# Mutational analysis of a nanobody against a CRISPR-associated protein

The target is a CRISPR-associated protein from the Bacteroidota/Chlorobiota group.

Target sequence: MLINLSNHPATSWGAPQRAAAAPYGPIEDWPFPAIPPEWDDRQVAALAQRYARRITDRLREAGPGPHAVHVMGEQTFTCTLVRLLQQKGILCLAATSHRIVEEDPTRGRKIAYFRFVRFRKYPVCLQSS

Starting nanobody, numbered sequentially along the chain: QVQLVESGGGLVQAGGSLRLSCAASGFTPNWPVAAWFRRAPGKEREFVAYIYYKDGSSEYTDSVKGRFTISRDHAKNTVSLQMNSLRPEDTAVYYCAKYALVNGEIEEYWGQGTRVTVSA

Folding the sequences together gives this model.
């Protein structure tokens, strides 16, 4: 199972990204939580801990793997959640893309779009605590 | 050590057909998904089709729907692309890609490509 923790549901992905995700079987879209700018590190960590537990429980309900979590959103929450999931042996992924700038022939302006390249595994911390 | 090799490219007139094949050499991990991509001269590589090996379910880019068919051969462990009603705009180098699960992680493997030229 692939849990998609982002604000881009898998139905909005292009076919190349869907092909790369398909080996995990079912995709479940989880909206990325709002992270208030007023929050300190303790509030972010507490939310990340709740999400790590919810994700772990959901993957256990799904049965044997392969499993992964696609995480893309606010940096402080994402970093914290990825560390918590990796401590549990859960694979975390980000989508990579090229930013493409092209001329809009109808408006004479430049347009930008993203072309999916791959899912990249979040690196594991090299130093254990 | 795993190398994908495409075959079946060549020169064909518009309206003709070609069948591309993709085989792996060396140790072959489990391939839940295989795909075809293409790169036309002066263009970026674009998606053509993919197939889920287990049940044969597939998706195609719109420009090839109804003309191209992706398939797999369990006995030969190969993936093929049947290309019918070829058009000059199908002229490209065609690349095979396979997505393997190795210890729960996805590994991407790419071939070197086979050239398809469709003349008017």
């Amino acid at each position: 199972m692939l849990i998609n923790l982002s604000n881009h549901p898998a139905t909005s992905w292009g076919a190349p990204q869907r092909a790369a995700a398909a080996p995990y079987g079912p995709i479940e879209d989880w909206p990325f939580p709002a992270i208030p700018p007023e929050w300190d590190d303790r509030q972010v960590a507490a939310l990340a801990q709740r999400y790590a537990r919810r994700i772990t429980d959901r993957l256990r309900e799904a049965g044997p793997g392969p499993h992964a979590v696609h995480v893309m959103g606010e940096q402080t929450f994402t970093c914290t959640l990825v560390r918590l999931l990796q401590q549990k042996g859960i694979l975390c992924l980000a989508a990579t893309s090229h930013r493409i700038v092209e001329e809009d022939p109808t408006r004479g302006r430049k347009i930008a779009y993203f072309r999916f390249v791959r899912f990249r595994k979040y690196p594991v911390c090299l130093q254990s605590s | 050590q795993v190398q994908l090799v495409e075959s079946g490219g060549g020169l064909v007139q518009a309206g003709g057909s070609l069948r591309l094949s993709c085989a792996a050499s060396g140790f072959t991990p489990n391939w839940p998904v295989a795909a075809w991509f293409r790169r036309a001269p002066g263009k970026e590589r674009e998606f053509v089709a993919y197939i889920y090996y287990k049940d044969g379910s597939s998706e195609y880019t719109d420009s090839v729907k109804g003309r191209f068919t992706i398939s797999r051969d369990h006995a030969k462990n190969t993936v093929s692309l049947q290309m019918n009603s070829l058009r000059p705009e199908d002229t490209a180098v065609y690349y095979c890609a396979k997505y393997a699960l190795v210890n729960g992680e996805i590994e991407e493997y790419w071939g070197q490509g086979t050239r398809v030229t469709v003349s008017a």

All structures, and all effects of mutations on binding, are computed predictions rather than measurements.

(1) With Y99V/E105W/I106L, the modelled interface deteriorates relative to the starting nanobody, which remains the working design. In the binder's CDR3, Tyr99 rests on target Pro23, Ile106 lies against target Pro23 and Tyr24, and Glu105 forms a salt bridge with target Lys121. The mutant has no reliable pose, and the effect of losing the charge cannot be separated from that of reshaping the hydrophobic side chains.

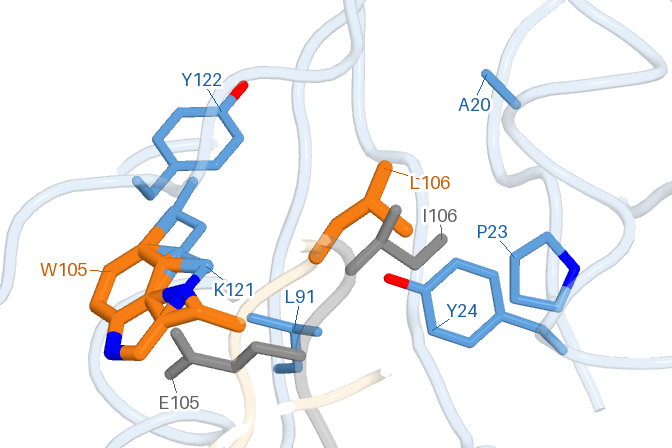
I106L and E105W near target Pro23, Tyr24 and Lys121, with old side chains gray, new ones orange and target residues blue. These views use one predicted model apiece and draw its polar contacts as dashes; only those that persist from model to model count as bonds in the text.

(2) L101F causes the modelled interface to deteriorate. Leu101 in CDR3 sits against Pro66 in a target loop. Phenylalanine is also hydrophobic, but larger and flatter; because the mutant cannot be placed with confidence, no new contacts explain the result.

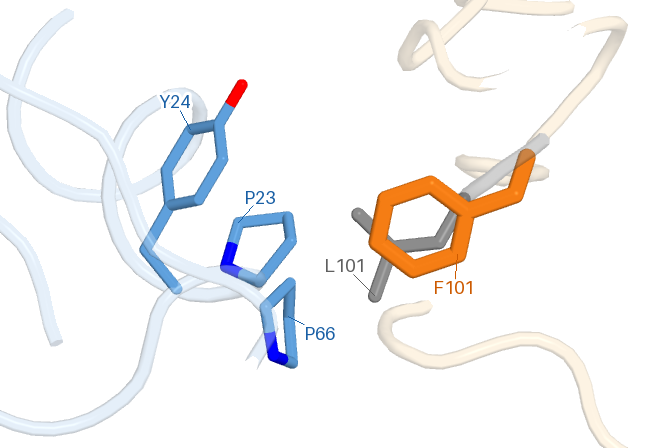
L101F beside target Pro23, Tyr24 and Pro66.

(3) Under Y50F/L101D/E108D, the predicted interface deteriorates. Tyr50 in CDR2 originally covers target Ala19, while binder Glu108 only grazes target Arg118. No dependable binding mode emerges. Putting a carboxylate where Leu101 met the nonpolar ring of target Pro66 is a plausible cost, although the two conservative mutations may also contribute.

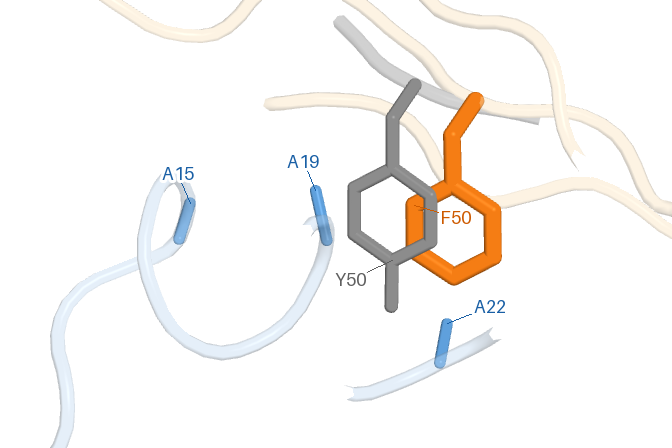
Y50F with target Ala15, Ala19 and Ala22.

(4) The Y50K/I106N mutant shows a deterioration of the modelled interface, and its position on the target is uncertain. Both mutations put charged or polar groups where the binder met target Ala19, Pro23 and Tyr24, a largely nonpolar helical surface that probably offers little compensation for stripping them of water.

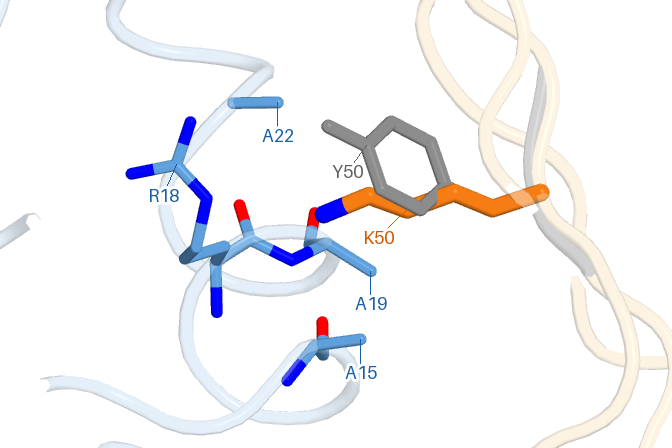
Y50K laid onto the earlier design's pose, near target Arg18, Ala19 and Ala22.

(5) When Y50E is introduced alone, the modelled interface deteriorates. The aromatic ring that covered target Ala19 is gone, and no convincing complex is predicted. An alanine methyl group offers a carboxylate no partner, which suggests that this position is better served by a broad, uncharged side chain.

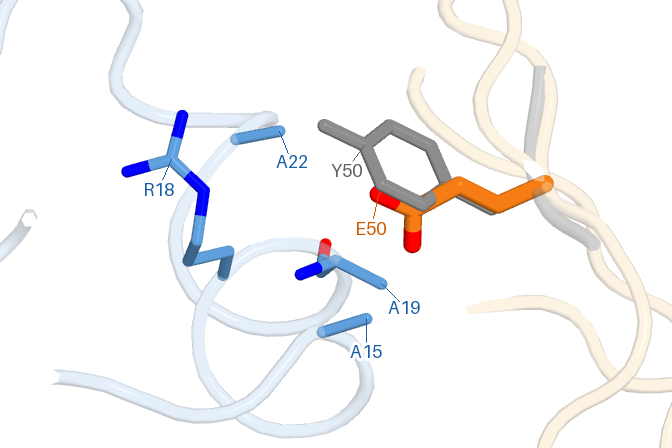
Y50E superimposed on the earlier pose, with target Ala15, Arg18 and Ala19.

(6) V33W/L101W leads to a deterioration of the computed interface. Val33 in CDR1 fits against target Ala22 and Pro23, and binder Leu101 against target Pro66. One or both tryptophans may be too bulky for these sites, but without a trustworthy pose, crowding remains an inference.

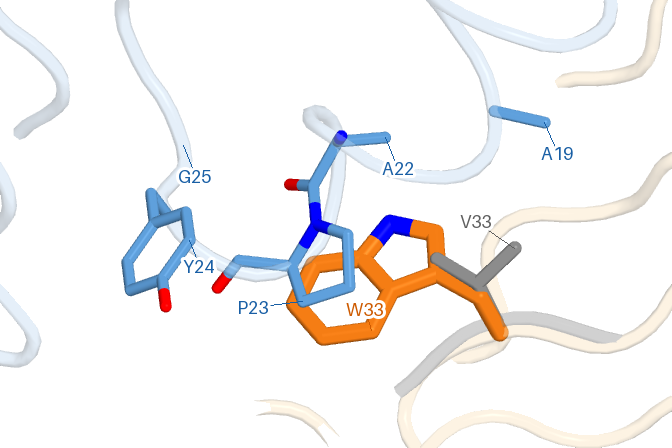
V33W placed on the earlier pose, beside target Ala22, Pro23 and Tyr24.

(7) For Y50L/E59T/E105W, the modelled interface deteriorates and the binding orientation is unresolved. The mutations remove the acidic partners of target Arg18 and Lys121, namely Glu59 in CDR2 and Glu105 in CDR3, along with the ring over target Ala19. Lost charge pairing is a likely, though not isolated, cause.

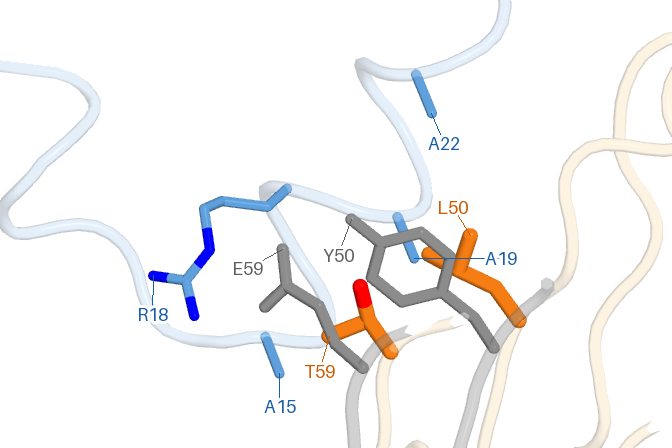
Y50L and E59T near target Arg18, Ala19 and Ala22.

(8) With Y52R, the modelled interface improves, and this mutant becomes the working design. Tyr52 in CDR2 scarcely reaches target Ala22, whereas Arg52 settles against it. No salt bridge appears for the arginine, so the benefit may come from the reach and flexibility of its long side chain. In this design, binder Ile106 also contacts target Pro66.

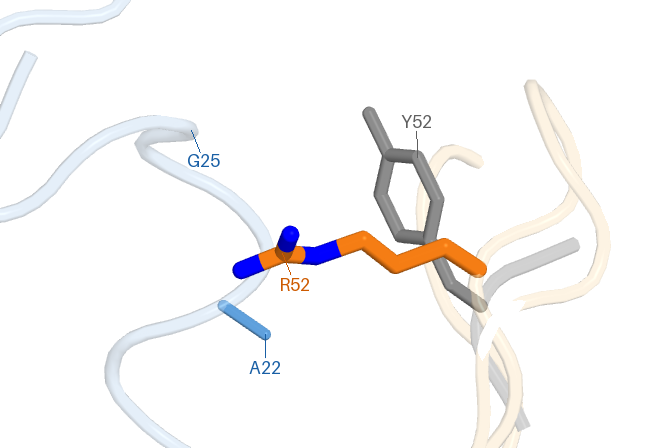
Y52R beside target Ala22 and Gly25.

(9) E59V/Y99L/I106F makes the modelled interface deteriorate sharply, leaving no credible pose. Valine cannot reproduce the salt bridge from Glu59 to target Arg18. The other mutations reshape the CDR3 surface that meets target Pro23, Tyr24 and Pro66, where remaining hydrophobic may not be enough to preserve the fit.

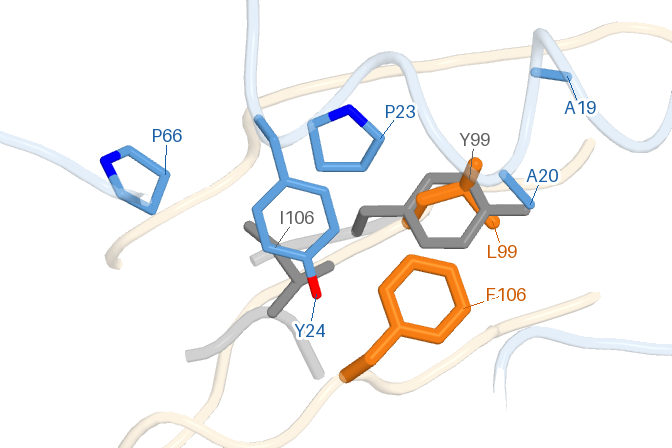
I106F and Y99L with target Pro23, Tyr24 and Pro66.

(10) In the E59Y/Y99M/E105Y mutant, the predicted interface deteriorates severely. Neutral tyrosines replace the glutamates paired with target Arg18 and Lys121, and a flexible methionine replaces the ring on target Pro23. The nanobody is no longer placed reliably. As in mutant 7, the result is consistent with a role for the two salt bridges.

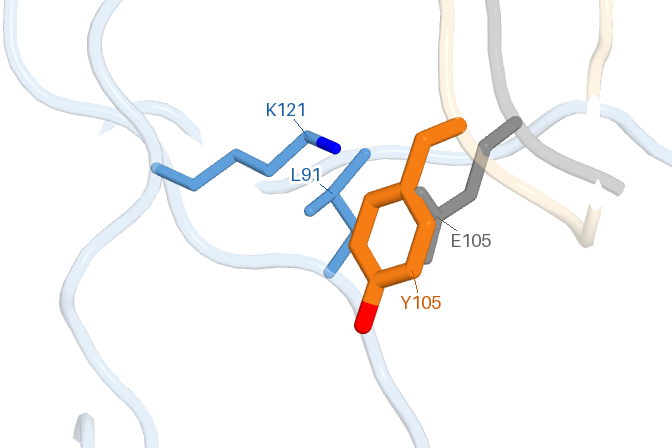
E105Y near target Leu91 and Lys121.

(11) Under Y50W/L101F, the modelled interface improves, and both mutations enter the working design. Trp50 spans target Ala19 and Ala22, where tyrosine covered Ala19, and Phe101 keeps target Pro66 while adding Pro23 and Tyr24. Binder Tyr99 meanwhile shifts from target Pro23 to Ala20. Wider aromatic coverage of the nonpolar surface may explain the gain. Since L101F alone was unfavorable in mutant 2, its effect may depend on Arg52 or Trp50, or be outweighed by the tryptophan.

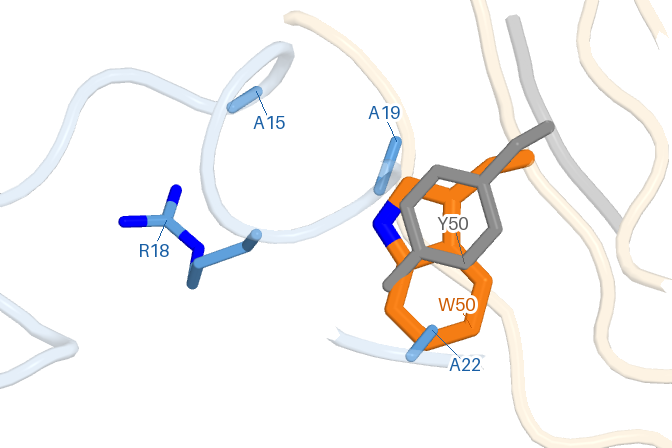
Y50W with target Arg18, Ala19 and Ala22.

(12) W50D/Y99V/I106V brings a large deterioration of the modelled interface. All three side chains shrink: Trp50 had covered target Ala19 and Ala22, Tyr99 target Ala20, and Ile106 target Pro23 and Tyr24. No well-defined complex remains, plausibly because nonpolar surface is lost while a charge is introduced opposite the alanines.

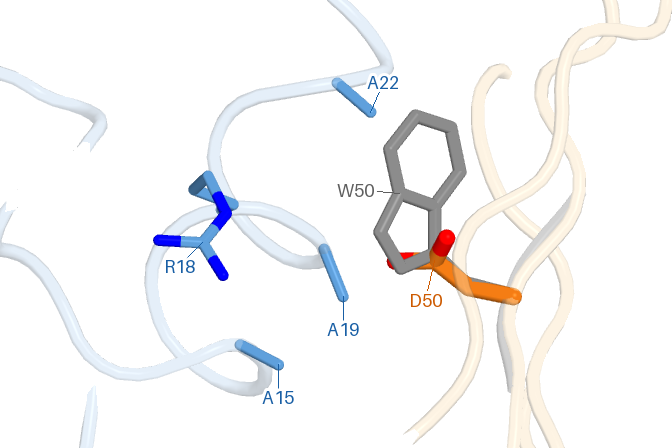
W50D overlaid on the earlier pose, near target Ala19 and Ala22.

(13) Following R52L/E105N, the computed interface deteriorates greatly and the pose becomes uncertain. In the working design, Arg52 lies against target Ala22 and Gly25 and hydrogen-bonds to their backbone, which a leucine side chain cannot do. Asn105 is polar but lacks the charge that paired with target Lys121. Either loss could be responsible.

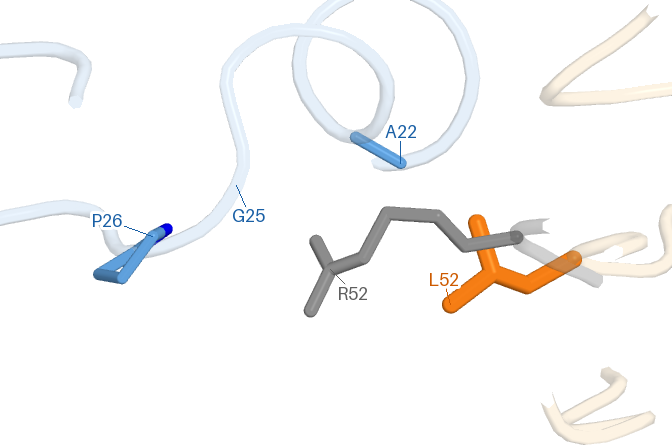
R52L beside target Ala22, Gly25 and Pro26.

(14) With P32L/W50Y/S58A, the modelled interface improves greatly, and all three mutations are carried forward. Pro32 in CDR1 has no persistent target contact at this stage, whereas Leu32 reaches both target Pro23 and Pro66. The restored Tyr50 keeps target Ala19 and Ala22, and binder position 58 makes no steady contact as either serine or alanine. Elsewhere, binder Phe47, Glu59 and Tyr99 gain packing against target Ala19, Arg18 and Pro23, respectively, while Phe101 releases target Pro23 and Tyr24. A leucine linking the target's helix and loop is an attractive explanation, but no mutant tests it alone.

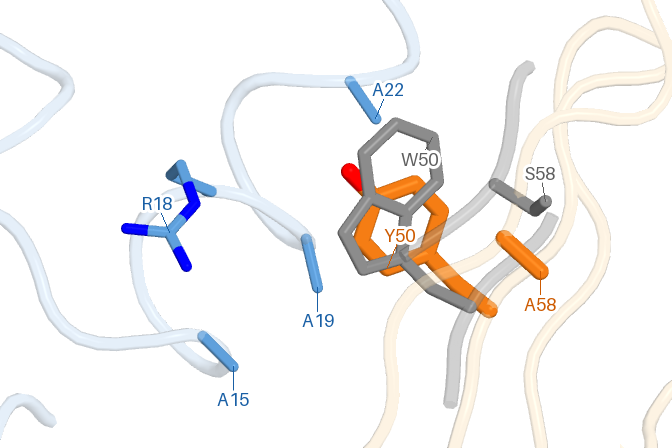
W50Y and S58A with target Ala15, Arg18, Ala19 and Ala22.

(15) For N30D/R52I/Y99R, the modelled interface deteriorates. Binder position 30 still has no stable target contact, Ile52 retains target Ala22, and Arg99 keeps target Pro23 while adding a hydrogen bond to the backbone of Ala20. Binder Tyr50 gains target Arg18, but Leu32 loses target Pro66. That loss, or the cost of holding a charge against a nonpolar surface, may outweigh the new hydrogen bond; the contacts do not settle the matter.

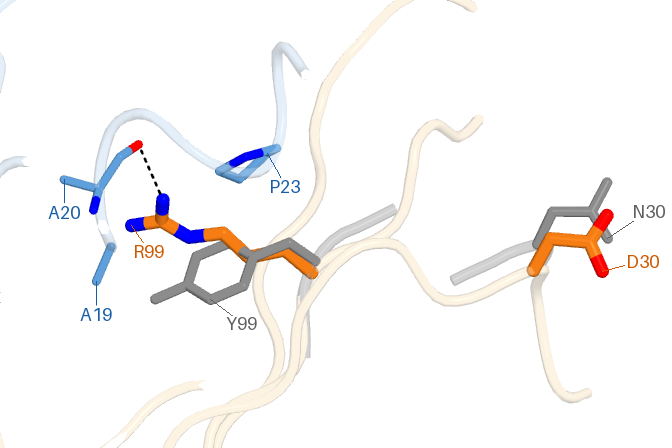
Y99R and N30D with target Ala19, Ala20 and Pro23.

(16) I106A alone makes the modelled interface deteriorate steeply. Ile106 touches target Pro23, Tyr24 and Pro66, and trimming it to a methyl group leaves no reliable binding mode. The branched side chain probably fills the space between the target's helix and loop, which alanine is too short to do.

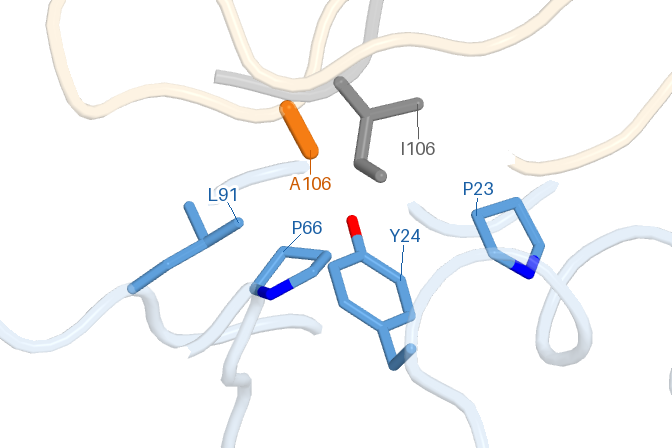
I106A near target Pro23, Tyr24, Pro66 and Leu91.

The best design overall is mutant 14, which differs from the starting nanobody by P32L/Y52R/S58A/L101F. Its modelled interface is greatly improved over the start and is predicted with moderate confidence.

Final sequence: QVQLVESGGGLVQAGGSLRLSCAASGFTPNWLVAAWFRRAPGKEREFVAYIRYKDGSAEYTDSVKGRFTISRDHAKNTVSLQMNSLRPEDTAVYYCAKYAFVNGEIEEYWGQGTRVTVSA

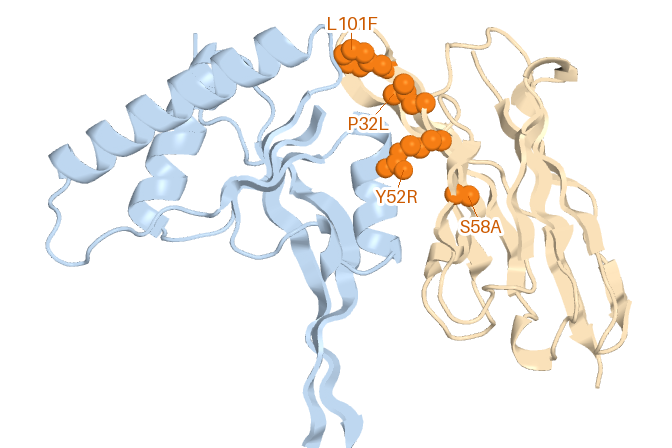
The whole final complex, with the target pale blue, the binder pale orange and side chains that differ from the start as orange spheres.

The predictions favor a binder that covers the target's nonpolar helical face, from Ala15 to Tyr24, and extends to the loop at Pro66. Aliphatic side chains at binder positions 32 and 106 join these two surfaces, with the most direct evidence for Ile106. Binder Val33 and Tyr99 add contact around target Pro23, Phe47 and Tyr50 lay aromatic rings over the target's alanines, and Phe101 meets target Gly65 and Pro66. Tyrosine and tryptophan both appear at position 50 in improved designs, whereas phenylalanine at 101 appears in them only alongside other mutations. Among polar residues, the models favor arginine at position 52, against target Ala22, and the retention of Glu59 and Glu105 opposite target Arg18 and Lys121, although neither glutamate is tested alone.

The predictions disfavor a charge at binder position 50 and truncation of Ile106. Less directly, from combined mutations, they also argue against charges at 99 or 101, paired tryptophans at 33 and 101, and neutral replacements for either glutamate.